The binder, an antibody Fv, covers a patch of strands and neighbouring loops on a DUF7352 domain-containing protein from Riemerella anatipestifer. Nothing here is measured: structures and binding effects are all predictions.

Target: MNKVVYKYPLLVQGVQFVSLPKGAEILSVQEQHGIPCLWALVNPLAEKEDVRILTSSTGEVFNTKNLKYIGTYQLPGNGFVGHLFKYLD

Starting binder: VH: EVQLLESGGGLVQPGGSLRLTCATSGFTNNGYFLSWVRQAPGKGLEWVSSYIQAAGYTYYADSVKGRFTISRDNSKSTLSLHMNSLRAEDSALYFCAKLEMGPGPSLVFSSWGQGTLVTVSS VL: DIQMTQSPSTLSASVGDRVTITCRASQSIGYNLAWYQQKPGKAPKLLIYTAFELESGVPSRFSGSGSGTEFTLTISSLQPDDFATYYCQHDDNMLLTFGQGTKVEIK

HC and LC mark the binder's heavy and light chains, each numbered sequentially. Every candidate is built on and compared with the reference, the best design so far, and its edits are discarded unless carried forward.

## Candidate 1

HC Phe33 touches target Ile35, LC Thr50 target Tyr6, and LC Met94 target His33. Is predicted binding diminished by HC Phe33 to His, LC Thr50 to Ile and LC Met94 to His?

Result: Yes, greatly. No reliable complex emerges. Polar histidines may suit these contacts poorly, but no edit is isolated.

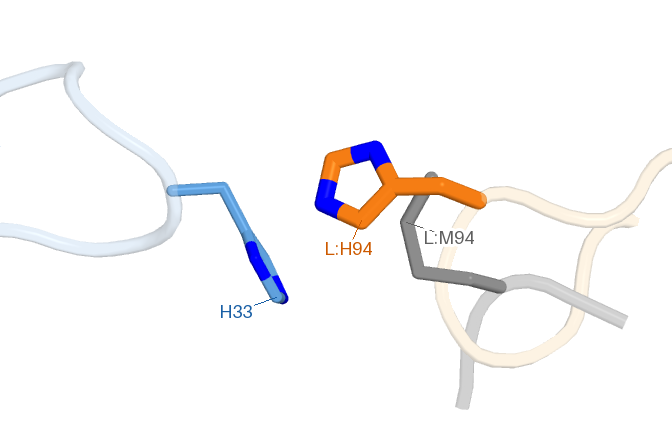
LC Met94 to His near target His33, with the old side chain gray, the new orange and the target blue. In every panel, a dashed line is a polar contact in that particular model; the discussion ignores those that don't recur across predictions.

## Candidate 2

HC Met101 lies against target Lys7, Pro9 and Ile35, HC Pro103 against target Tyr8, and LC Met94 against target His33. Would you expect HC Met101 to Phe, HC Pro103 to His and LC Met94 to Asp to push affinity up or down?

Result: Far down in the prediction, with the binder's placement uncertain. Losing proline's rigidity or introducing a charge could be responsible.

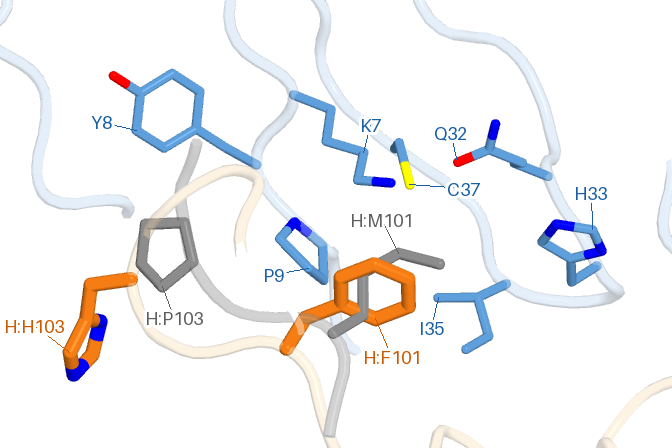
HC Met101 to Phe and Pro103 to His, overlaid on the earlier pose, near target Lys7, Tyr8, Pro9 and Ile35.

## Candidate 3

HC Ala55 grazes target His33 and Gly34; HC Gly102 grazes target Lys7 and Pro9. For predicted binding, is HC Ala55 to Val with HC Gly102 to Phe an improvement or a regression?

Result: An improvement, and both edits carry forward. Val55 rests against target His33 and Pro76, HC Phe33 gains target His33, and Phe102 remains peripheral. Valine's extra carbons plausibly fill a gap, though either edit could contribute.

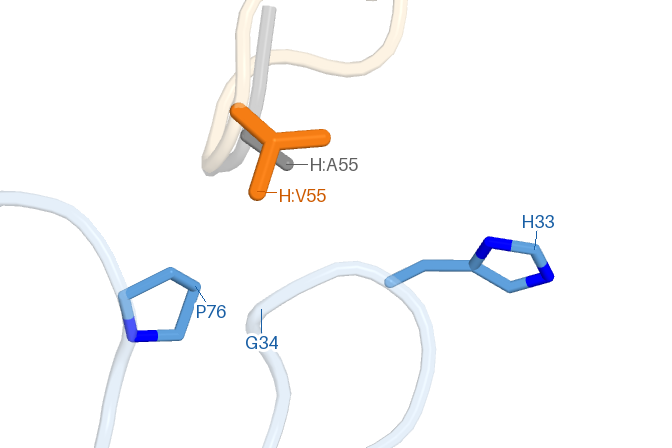
HC Ala55 to Val beside target His33, Gly34 and Pro76.

## Candidate 4

HC Ile52 contacts target His33, and HC Pro103 target Tyr8. Do HC Ile52 to Thr and HC Pro103 to Asp leave predicted binding unchanged?

Result: No, it goes down. Asp103 still meets Tyr8, but Thr52 makes no lasting contact. Threonine may be too short, and aspartate may be a poorer partner for an aromatic ring.

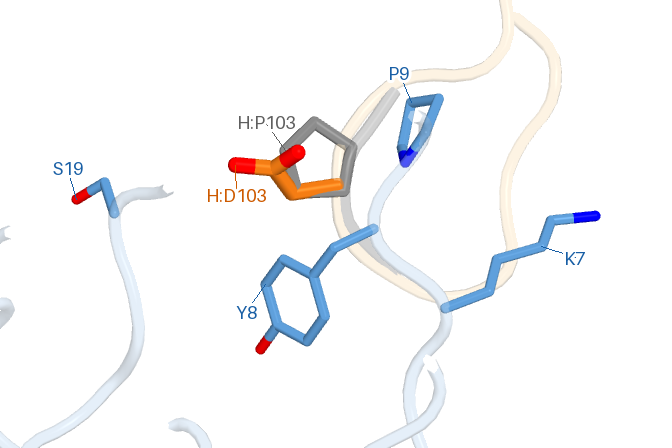
HC Pro103 to Asp near target Lys7, Tyr8 and Pro9.

## Candidate 5

HC Gly31 brushes target Ile35, HC Gly104 forms a backbone-to-backbone hydrogen bond with target Lys7, and LC Tyr31 touches target Pro44. Up, down or flat: how do HC Gly31 to Val, HC Gly104 to Asp and LC Tyr31 to Val affect predicted binding?

Result: Sharply down, without a dependable complex. One possibility is that a side chain at HC 104 obstructs the backbone pairing.

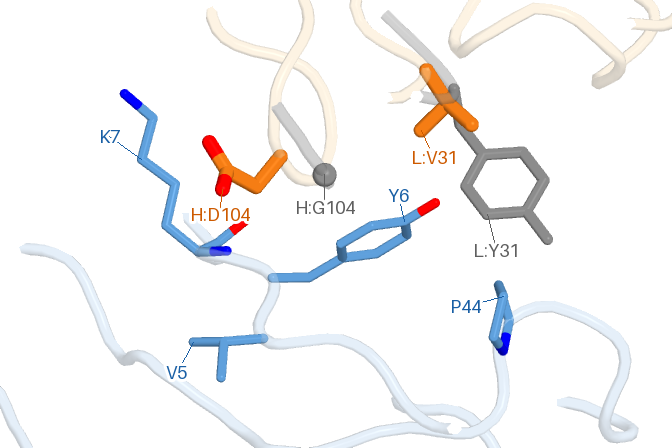
HC Gly104 to Asp and LC Tyr31 to Val near target Tyr6, Lys7 and Pro44.

## Candidate 6

HC Gly104 pairs with the target Lys7 backbone, while LC Phe52 covers target Pro44 and Leu45. Is predicted binding diminished by HC Gly104 to Lys and LC Phe52 to Tyr?

Result: Yes, severely, and the pose is unresolved. Tyrosine adds only a hydroxyl, so suspicion falls on replacing glycine, whatever the new charge.

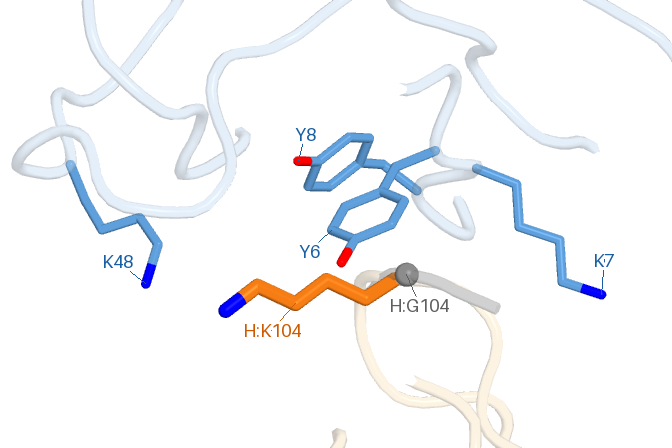
HC Gly104 to Lys near target Tyr6, Lys7, Tyr8 and Lys48.

## Candidate 7

HC Asn30 has no stable contact, HC Gly31 skims target Ile35, and LC Phe52 covers target Pro44 and Leu45. In your view, do HC Asn30 to Asp, HC Gly31 to Tyr and LC Phe52 to Gln push predicted affinity up or down?

Result: Up, and all three join the reference. HC Tyr31 spreads across target Val12, Ile35 and Pro36. Gln52 hydrogen-bonds to the Pro44 backbone and keeps Leu45, while Asp30 stays unengaged. Both the added nonpolar contact and the new bond may help.

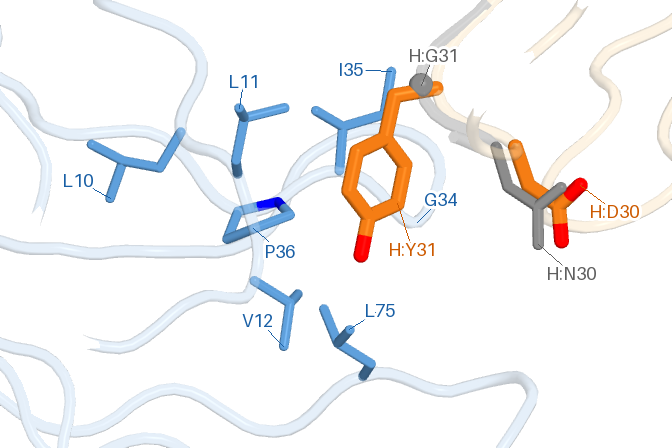
HC Gly31 to Tyr and Asn30 to Asp near target Val12, Ile35 and Pro36.

## Candidate 8

HC Met101 now sits among target Lys7, Pro9, Gln32, His33, Ile35 and Cys37; LC Tyr31 touches target Pro44. Is HC Met101 to Arg with LC Tyr31 to Gln a predicted improvement or regression?

Result: A large regression, with no trustworthy placement. Burying arginine's charge beside Lys7 is probably costly, as may be losing the tyrosine ring.

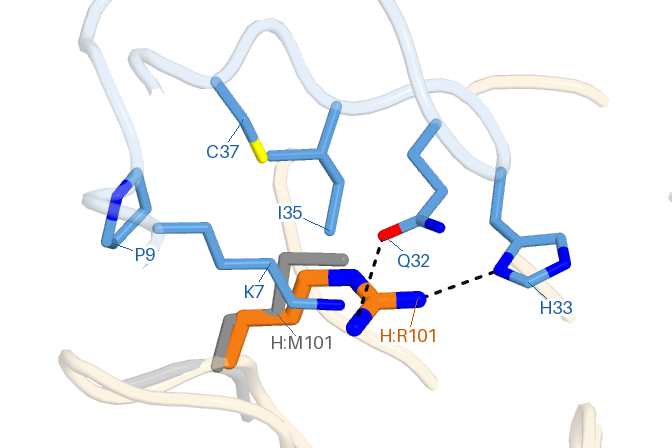
HC Met101 to Arg among target Lys7, Pro9, Ile35 and Cys37.

## Candidate 9

HC Asn29 grazes target Leu11, HC Phe102 grazes target Lys7 and Pro9, and LC Glu53 forms a salt bridge with target Lys48. Do HC Asn29 to Tyr, HC Phe102 to Ala and LC Glu53 to Lys leave predicted binding unchanged?

Result: No, it falls steeply, and the complex is uncertain. Turning a salt bridge into a meeting of positive charges is the likeliest cause.

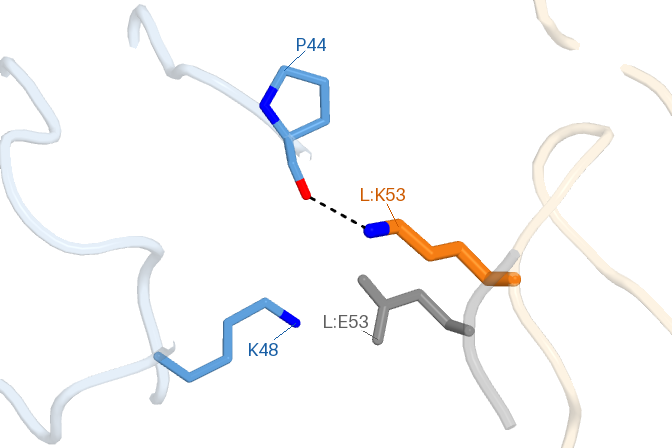
LC Glu53 to Lys near target Pro44 and Lys48.

## Candidate 10

LC Tyr31 rests on target Pro44, and LC Met94 on target His33. Up, down or flat: what do LC Tyr31 to Phe and LC Met94 to Phe do to predicted binding?

Result: Down. LC Phe31 keeps Pro44, and Phe94 meets target Gln32 and His33. HC Tyr57 and Tyr59 engage His33, but HC Phe33 and Met101 lose it, and Met101 also loses target Cys37. The bulkier Phe94 may unsettle the fit around this loop.

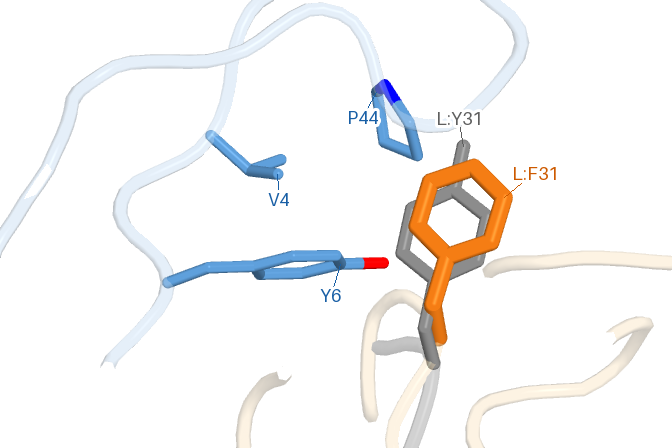
LC Tyr31 to Phe near target Val4, Tyr6 and Pro44.

## Candidate 11

HC Phe33 and Val55 both touch target His33, and HC Gly104 bonds to the target Lys7 backbone. Is predicted binding diminished by HC Phe33 to Leu, Val55 to Ala and Gly104 to Trp?

Result: Yes, drastically, with no credible pose. Tryptophan probably crowds the target strand, while the smaller residues may loosen the hold on His33.

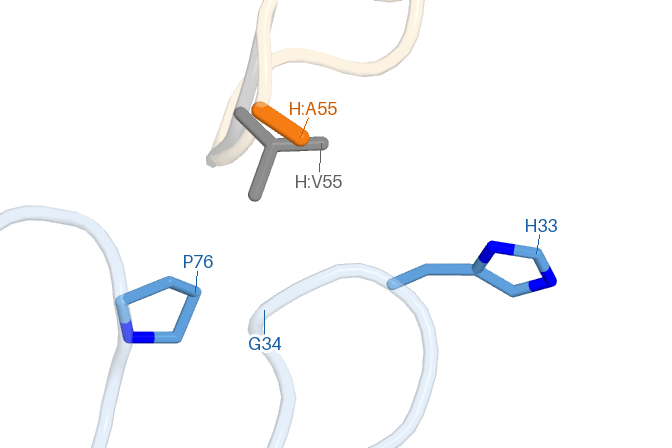
HC Val55 to Ala, overlaid on the earlier pose, near target His33, Gly34 and Pro76.

## Candidate 12

HC Asn29 just reaches target Leu11, and HC Gly104 pairs with target Lys7. Would you say HC Asn29 to Glu and Gly104 to Phe push predicted affinity up or down?

Result: Far down, and the binder cannot be placed reliably. Since Asn29 is peripheral, losing glycine is again the better explanation.

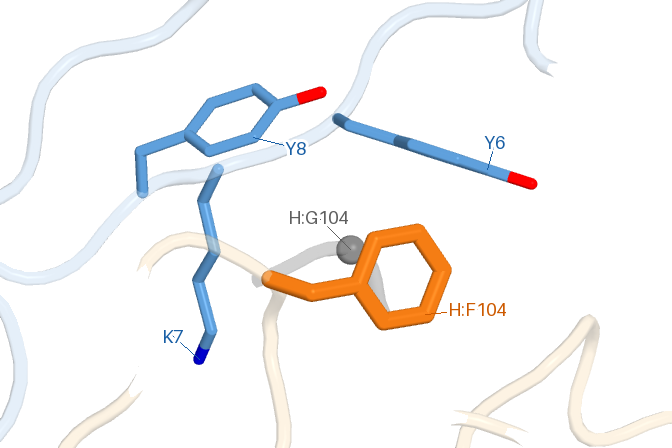
HC Gly104 to Phe beside target Tyr6, Lys7 and Tyr8.

## Candidate 13

HC Ile52 touches target His33, and HC Met101 occupies the site lined by target Lys7, Pro9, Gln32, His33, Ile35 and Cys37. Is HC Ile52 to Asn with Met101 to Phe a predicted improvement or regression?

Result: An improvement, and both carry forward. Asn52 hydrogen-bonds to the His33 backbone, which may anchor that loop. Phe101 keeps methionine's partners except His33, so it probably does not explain candidate 2 alone. HC Tyr31 gains target Leu75, HC Val55 trades His33 for target Pro76, and LC Gln52 loses target Leu45.

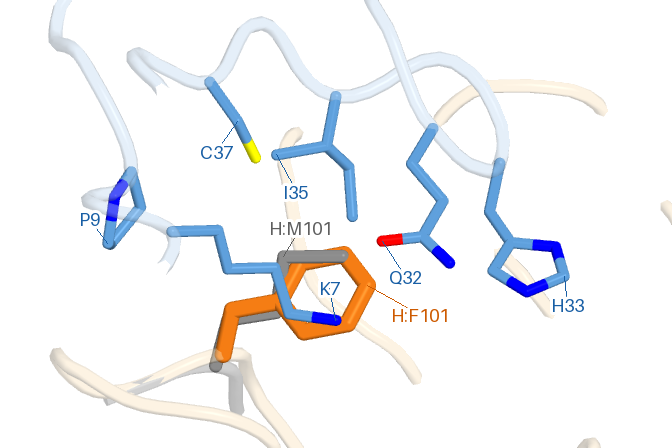
HC Met101 to Phe among target Lys7, Pro9, Gln32, Ile35 and Cys37.

## Candidate 14

HC Phe101 contacts target Lys7, Pro9, Gln32, Ile35 and Cys37; HC Phe102 only skims Lys7 and Pro9. Does changing both HC Phe101 and Phe102 to Met leave predicted binding unchanged?

Result: Yes, roughly, and the reference stays. Contacts are preserved, suggesting that nonpolar bulk serves as well as a ring. This points toward Asn52 for the previous gain, without isolating it.

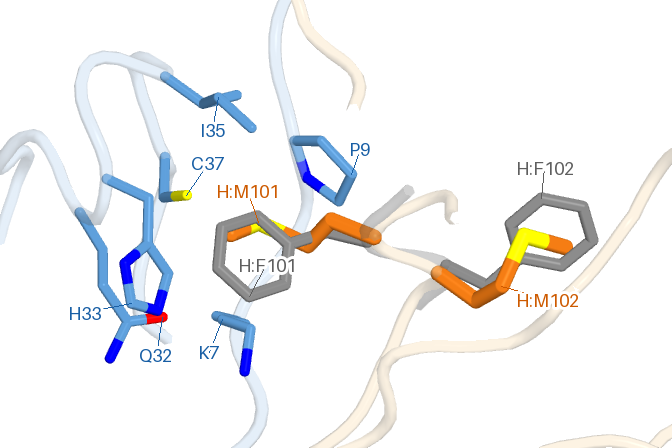
HC Phe101 and Phe102 to Met near target Lys7, Pro9 and Ile35.

## Candidate 15

HC Tyr59 brushes target His33, and HC Phe101 fills the site between target Lys7 and Ile35. Up, down or flat: how do HC Tyr59 to Thr and Phe101 to Tyr affect predicted binding?

Result: About flat, so neither is kept. Thr59 makes no lasting contact, and Tyr101 retains target Lys7, Pro9 and Ile35 but loses Gln32 and Cys37. HC Phe33 releases target His33, while HC Tyr57 contacts and hydrogen-bonds to it, perhaps compensating.

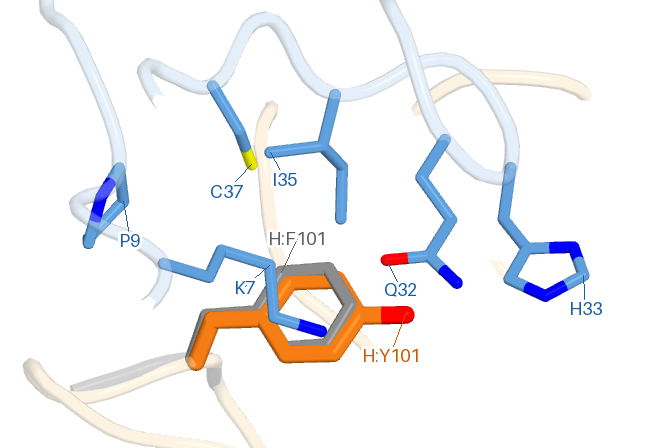
HC Phe101 to Tyr near target Lys7, Pro9, Gln32, Ile35 and Cys37.

## Candidate 16

HC Tyr31 covers target Val12, Ile35, Pro36 and Leu75, HC Gly104 pairs with target Lys7, and LC Thr50 touches target Tyr6. Is predicted binding diminished by HC Tyr31 to Leu, HC Gly104 to Leu and LC Thr50 to Tyr?

Result: Yes, greatly, with no dependable complex. Every replacement of Gly104 ends this way, although each comes with other edits.

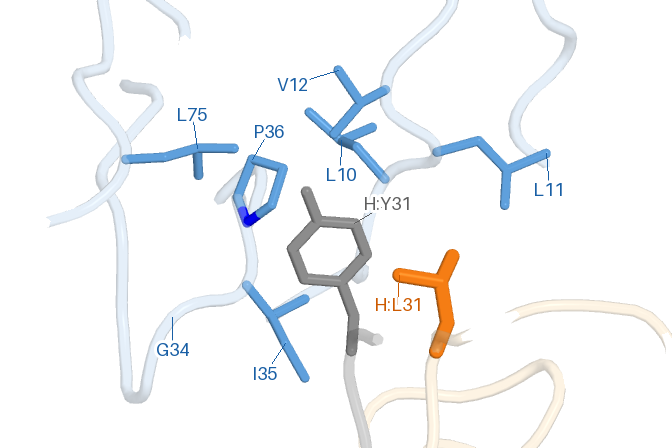
HC Tyr31 to Leu near target Val12, Ile35, Pro36 and Leu75.

## What this target wants

Candidate 13 is the best overall, with a confidently modelled interface and far better predicted binding than the start.

Final binder: VH: EVQLLESGGGLVQPGGSLRLTCATSGFTNDYYFLSWVRQAPGKGLEWVSSYNQAVGYTYYADSVKGRFTISRDNSKSTLSLHMNSLRAEDSALYFCAKLEFFPGPSLVFSSWGQGTLVTVSS VL: DIQMTQSPSTLSASVGDRVTITCRASQSIGYNLAWYQQKPGKAPKLLIYTAQELESGVPSRFSGSGSGTEFTLTISSLQPDDFATYYCQHDDNMLLTFGQGTKVEIK

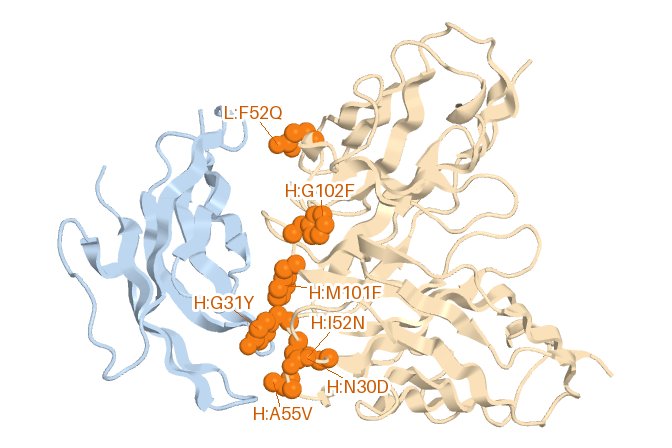
The final complex, with the target pale blue, the binder pale orange and changed side chains as orange spheres.

Along the target's Tyr6 to Pro9 strand, the predictions favor HC Gly104 for backbone pairing with Lys7, flanked by HC Pro103 on Tyr8 and Pro105 on Tyr6. HC 101 suits a large, uncharged side chain: Phe, Met or Tyr.

Around the target's His33 loop, they favor HC Tyr31 across Val12, Ile35, Pro36 and Leu75, HC Phe33 against His33 and Ile35, and compact HC Ala54 and Val55 against Gly34 and Pro76. Amides at HC 52 and LC 52 hydrogen-bond to the backbones of target His33 and Pro44, respectively. LC Tyr31 and Thr50 cover target Tyr6, and acidic LC Glu53 pairs with target Lys48.

The predictions argue against any side chain at HC 104, positive charge at HC 101 or LC 53, and replacing HC Pro103 or LC Met94. Each of these warnings is an inference from edits made in combination.